Redesigning a minibinder against an SH3-like domain-containing protein

The target is an SH3-like domain-containing protein from Amphiplicatus metriothermophilus.

Target sequence: MRRLAIASLKTLVLIVHLTAAPAAAQAGPAMAAGPADALSARPARRTNTPSGEPVPRFVSLKSDETYCRAGPSFDHPVTARYVRAGAPVLVVAETVDHWRKIRDVEGAECWIHKTMLGQVSHVIAQTETTLRARPDAQAPARARLAPGVMAKIERRQDGWLRIAAGGVRGWAERGGLWGADLSVAPHN

Starting binder sequence: MIIAFIIKDEDGEEIKVIAPLLPDEDIKEKIKETIKLLGLKPAKENMEVEVFFNGKLYKKIKI

All structures and effects on binding here are computed estimates, untested by experiment.

The starting binder is the first template, and the first candidate made from it is A19G/L22F. Binder Ala19, on the second strand, grazes the target's Ala146 and Val149, while Leu22, in the following loop, rests on target Thr11. For this variant, predicted affinity declines sharply. Gly19 keeps the faint contacts, but Phe22 finds no steady partner. Glycine makes strands more flexible, which may contribute.

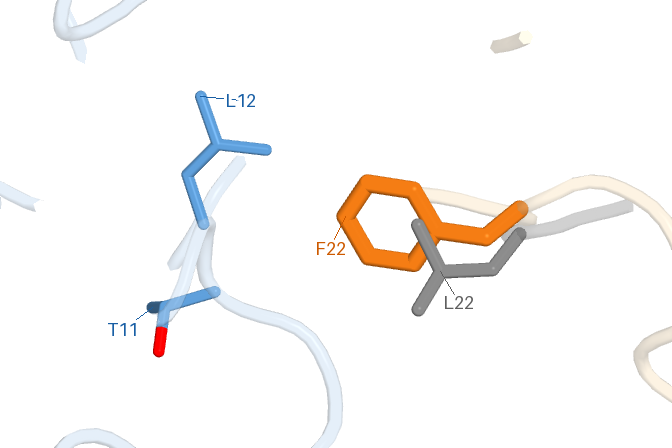
L22F near target Thr11 and Leu12, with the old side chain gray, the new one orange and target residues blue. In every panel, a dashed line is a polar contact in that particular model; the text goes by what most predictions agree on, which may be fewer bonds.

A19R/L40Q again replaces Ala19, along with Leu40, a binder loop residue that brushes target Arg144. The pair likely makes a much looser binder than the template. No reliable bound structure emerges, though arginine is plausibly too long and charged for a spot beside small nonpolar residues.

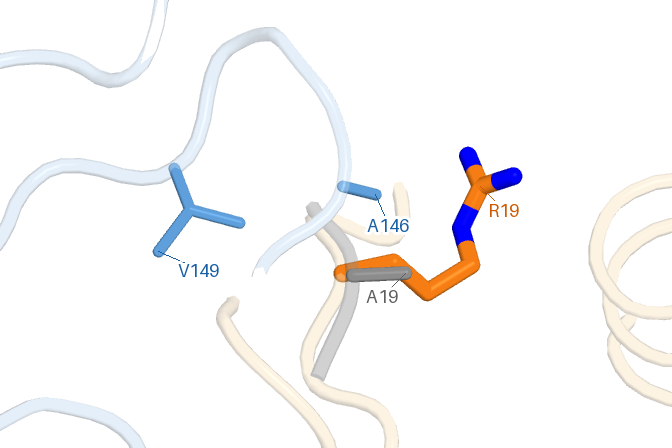
A19R beside target Ala146 and Val149.

L22K/T34V replaces the binder leucine on target Thr11 and the first helix's Thr34, which just reaches target Ala146. This sequence is predicted to bind far more loosely. Its placement on the target is uncertain, leaving no contacts to explain why.

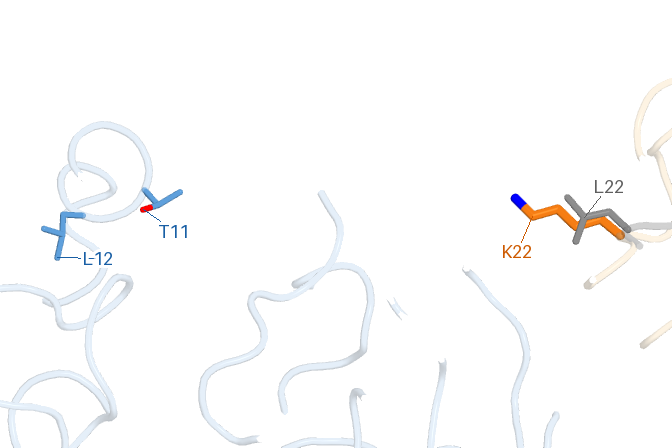
L22K near target Thr11 and Leu12.

M1F/A19K changes the binder's first residue, in slight contact with target Arg84, and Ala19 by target Ala146 and Val149. When these enter the template, modeled binding weakens greatly. Again the complex cannot be modeled with confidence. Suspicion is gathering around position 19, although it has never changed alone.

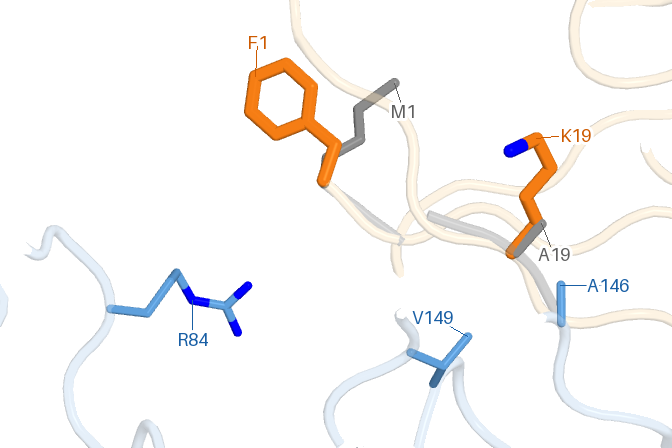
A19K and M1F with target Arg84, Ala146 and Val149.

I18F/L40F replaces binder Leu40, by target Arg144, and Ile18, at the heart of the interface. The Ile18 backbone hydrogen bonds to the backbone of target Arg144 and Ala146, while the residue packs against target Ala143, Leu145, Val149, Ala165, Gly166 and Val168. Predicted affinity falls steeply for this variant. There is no dependable pose, but a rigid ring may be too bulky to let the two backbones meet.

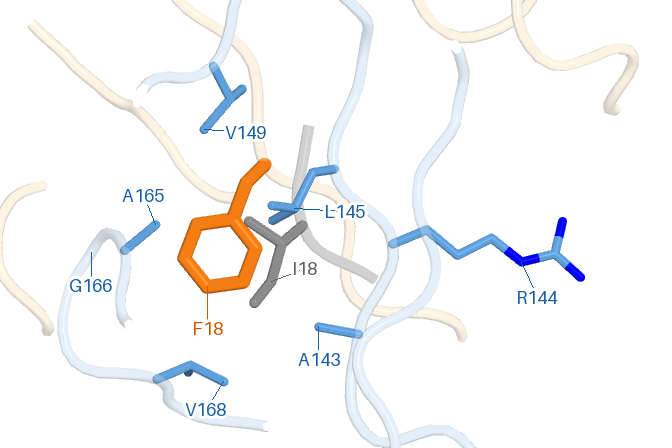
I18F among target residues including Leu145, Val149, Ala165 and Val168.

L22M/P23H alters neighbors in a binder loop: Leu22 lies on target Thr11, and Pro23 has no lasting target contact. The result is likely neither tighter nor looser than the template, which stays in place. Met22 settles on the target's Leu12 and Ile15, and His23 stays free, so one nonpolar contact seems simply to stand in for another.

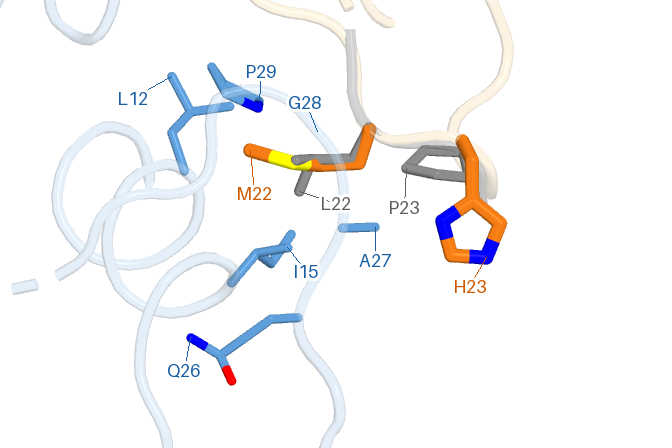
L22M and P23H near target Leu12, Ile15 and Gln26 to Pro29, with the old binder laid onto the new pose.

I18L/P20W replaces binder Ile18, in its nonpolar patch around target Leu145, and Pro20, which sits on target Gly148. This sequence is expected to bind about as tightly as the template and is not kept. Leu18 retains the backbone bonds but packs only on target Leu145, Ala165 and Val168. Trp20 reaches target Arg84 and Val149, and binder Ile2 now leans on target Gly166. Gains and losses may cancel.

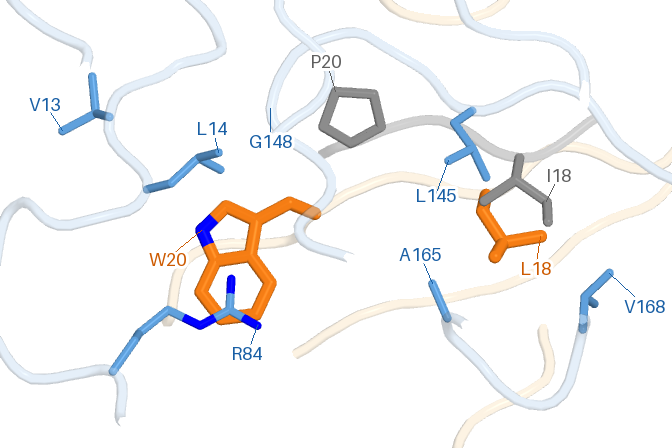
I18L and P20W with target residues including Arg84, Leu145, Gly148, Ala165 and Val168.

A19L/L38F enlarges binder Ala19, by target Ala146 and Val149, and Leu38 on the first helix. Leu38 packs against target Glu128 and Arg144, and its backbone hydrogen bonds to that arginine. With these replacements, predicted binding is weakened. Leu19 makes only the same glancing contacts, while Phe38 adds target Ala146 but loses the hydrogen bond. The ring may seat the helix less well.

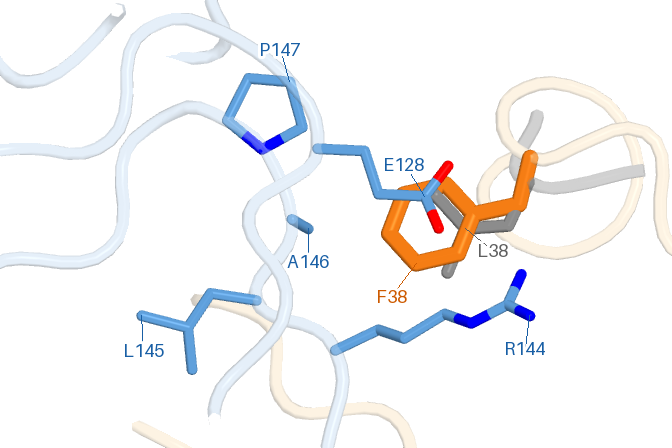
L38F beside target Glu128 and Arg144 to Pro147.

A19L/L38Y replaces the same binder residues, by target Val149 and Arg144 respectively. Here computed affinity declines much further, and no trustworthy pose remains. Only a hydroxyl separates this candidate from the previous one, suggesting that position 38 has little room for a longer ring with a polar tip.

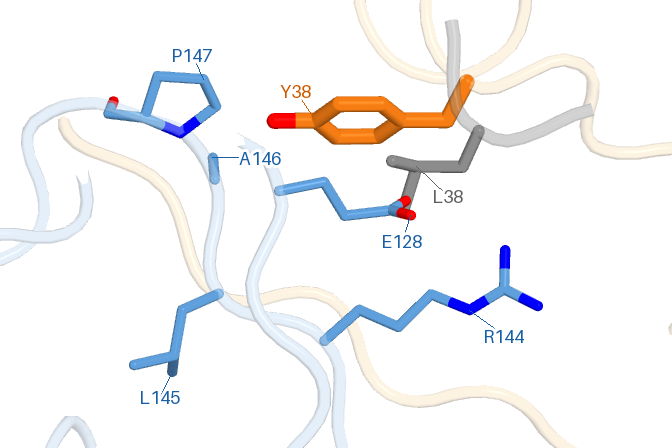
L38Y beside target Glu128 and Arg144 to Pro147.

In K16Y/E25R, binder Lys16 lies on target Ala143 and Val168 and pairs its backbone with target Arg144, while the loop residue Glu25 has no steady target contact. These replacements likely make a tighter binder, which becomes the template. Tyr16 keeps the lysine's contacts and adds a hydrogen bond to the backbone of target Gly166, although binder Ile18 lets go of target Val168. An aromatic ring plausibly suits this nonpolar surface better than a charged chain. Arg25 makes no stable contact, but an indirect contribution remains possible.

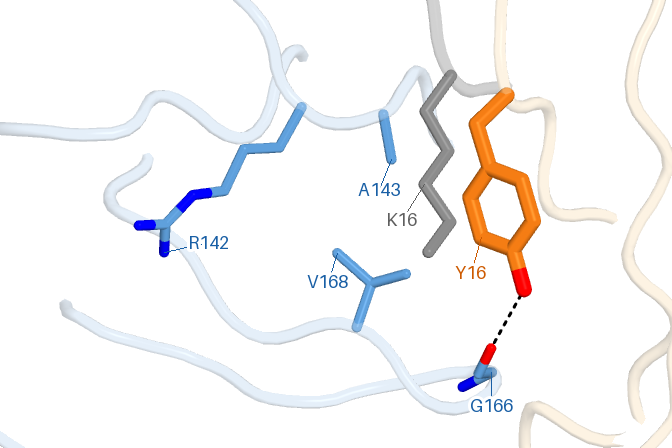
K16Y with target Arg142, Ala143, Gly166 and Val168.

L22N/F52L replaces binder Leu22, now only skimming target Leu9, Thr11 and Leu12, and Phe52, a third-strand residue with no regular target partner. The sequence is predicted to bind more tightly and takes over as the template. Neither new residue holds on to the target, so the contacts do not explain the gain.

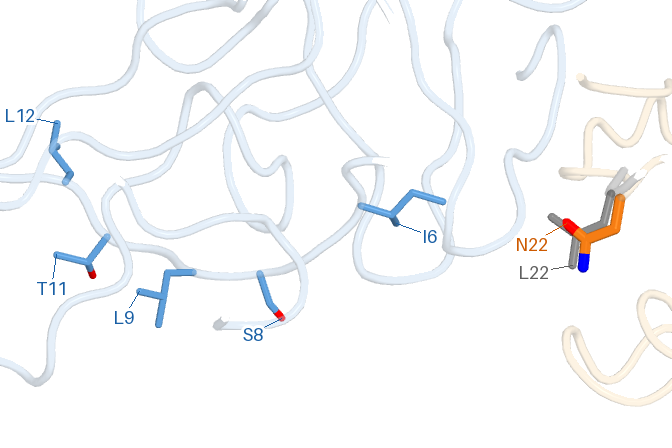
L22N near target Ile6, Ser8, Leu9, Thr11 and Leu12.

I18V/L40I trims binder Ile18, now against target Leu145, Val149 and Gly166, and reshapes Leu40 at the fringe of target Arg144. When the pair is introduced, modeled binding improves, and both are carried forward. Val18 keeps those contacts and the backbone bonds and adds target Ala165. Ile40 packs properly on Arg144, and binder Leu38 gains packing there too. Valine is compact and favors strands, so it may let the surfaces close up, though the credit cannot be divided.

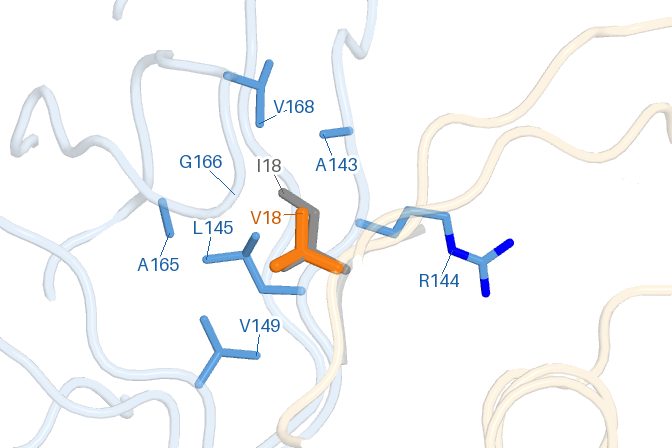
I18V among target residues including Leu145, Val149, Ala165 and Gly166.

Y16T/L38E replaces binder Tyr16, which covers target Ala143 and Val168 and bonds to Gly166, and Leu38, which lies against target Glu128, Arg144 and Ala146. For this variant, predicted affinity drops heavily. Thr16 lacks the Gly166 bond, and Glu38 brings a negative charge close to Glu128, probably causing repulsion. The binder shifts: its Val18 trades target Ala165 for Val168, Leu37 leaves target Pro147, and Ile40 leaves Arg144.

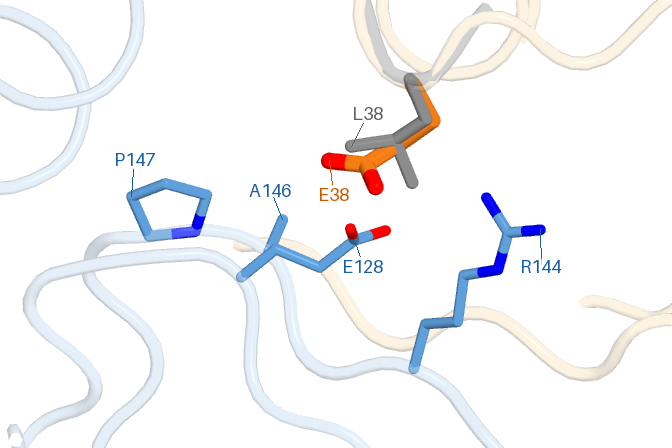
L38E with target Glu128, Arg144, Ala146 and Pro147, the old binder laid onto the new pose.

L38F/N54Y changes binder Leu38, on target Glu128, Arg144 and Ala146, and Asn54, a loop residue barely reaching target Gly167. It likely gives a far looser binder than the template. Yet Phe38 keeps the leucine's partners and hydrogen bond, and Tyr54 stays marginal, so the contacts offer no clear cause.

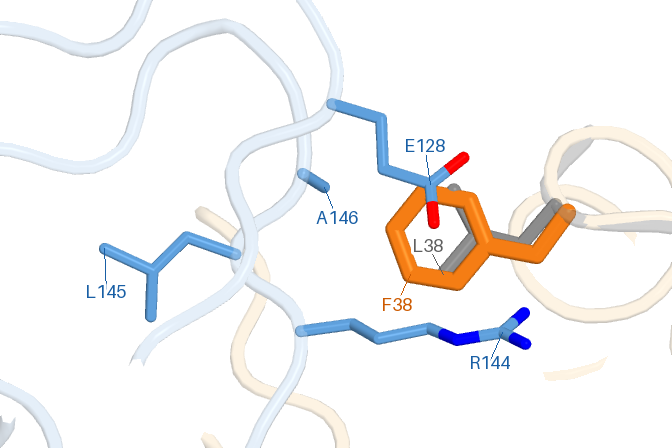
L38F with target Glu128 and Arg144 to Ala146, the old binder laid onto the new pose.

I2H/V17Y replaces two lightly engaged binder strand residues: Ile2, near target Val149, Met150, Ala165 and Gly166, and Val17, near target Arg144. This sequence is expected to bind much more loosely. His2 packs on Val149 and Gly166 and bonds to the Met150 backbone, and Tyr17 lies on target Ala146. However, binder Tyr16 loses its Gly166 bond, and Leu37 and Leu38 lose packing on target Pro147 and Arg144 respectively. The new contacts apparently come at the expense of more valuable ones.

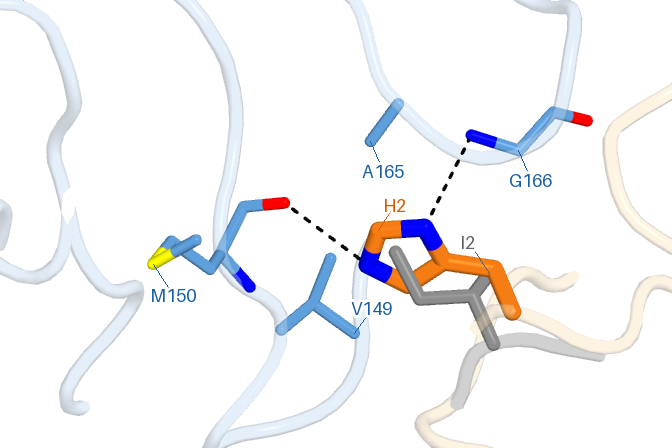
I2H with target Val149, Met150, Ala165 and Gly166.

Y16I/L38M puts aliphatic side chains in place of binder Tyr16, on target Ala143, Gly166 and Val168, and Leu38, on target Glu128, Arg144 and Ala146. With this pair in the template, computed binding is weakened. Met38 reproduces the leucine's contacts, but Ile16 loses Gly166 and Val168, the latter picked up by binder Val18. Isoleucine may cover this surface less well than a ring.

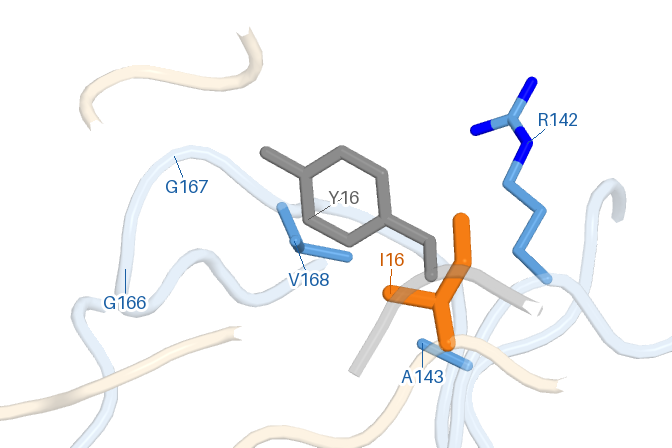
Y16I with target Arg142, Ala143 and Gly166 to Val168.

Y16W/A19K enlarges that same binder tyrosine over target Ala143 and Val168, plus Ala19 beside target Ala146 and Val149. Predicted affinity declines severely, with no credible bound arrangement. A19K appeared in an earlier candidate that fared the same way, so tryptophan cannot be singled out.

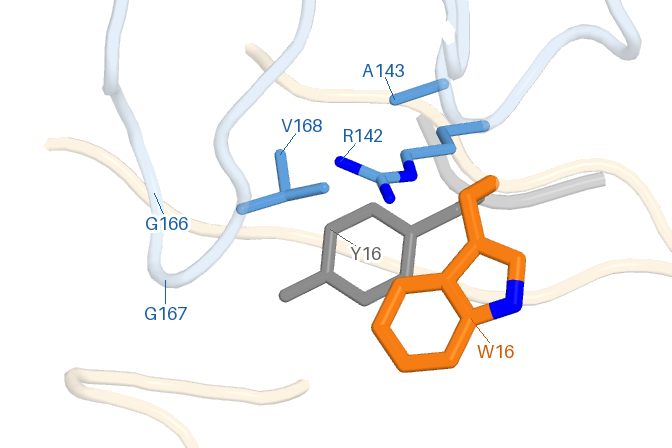
Y16W with target Arg142, Ala143 and Gly166 to Val168, the variant laid onto the template's pose.

I2N/Y16F replaces binder Ile2, lightly touching the target around Met150, and removes the hydroxyl from Tyr16, which bonds to target Gly166. This likely leaves the binder neither tighter nor looser, and the template stands. The pose shifts, with Phe16 still on target Ala143 and Val168 but lacking the Gly166 bond, and Asn2 bonding to the Met150 backbone. Either the ring matters more than its hydroxyl, or the new bond compensates.

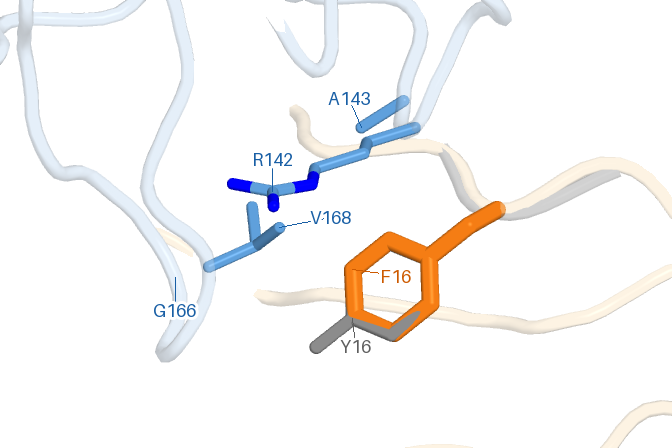
Y16F with target Arg142, Ala143, Gly166 and Val168, the old binder laid onto the new pose.

The best design overall carries K16Y/I18V/L22N/E25R/L40I/F52L. It is predicted to bind far better than the start, with a confidently modeled interface.

Final binder sequence: MIIAFIIKDEDGEEIYVVAPLNPDRDIKEKIKETIKLLGIKPAKENMEVEVLFNGKLYKKIKI

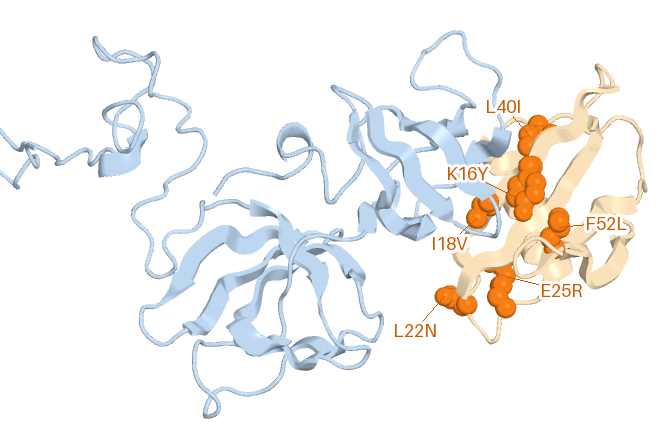
The final complex, with the target pale blue, the binder pale orange and side chains that differ from the start as orange spheres.

The predictions favor a binder strand whose positions 16 and 18 pair backbones with target Arg144 and Ala146. Position 16 does best with tyrosine, or perhaps phenylalanine, over target Ala143 and Val168. Position 18 suits a compact aliphatic residue, preferably valine, against target Leu145 and Val149. Binder Ile15, Leu38 and Ile40 supply nonpolar packing around target Arg144, while Leu37 and Pro20 rest on target Pro147 and Gly148. The binder's loop at position 22 appears to need no target contact.

Since replacements came in pairs, the cautions are inferences. The models favor keeping Ala19 and Leu38, as every candidate changing either does worse. They also argue against a ring at position 18, a negative charge beside target Glu128, and added bulk at the edges that disturbs the central contacts.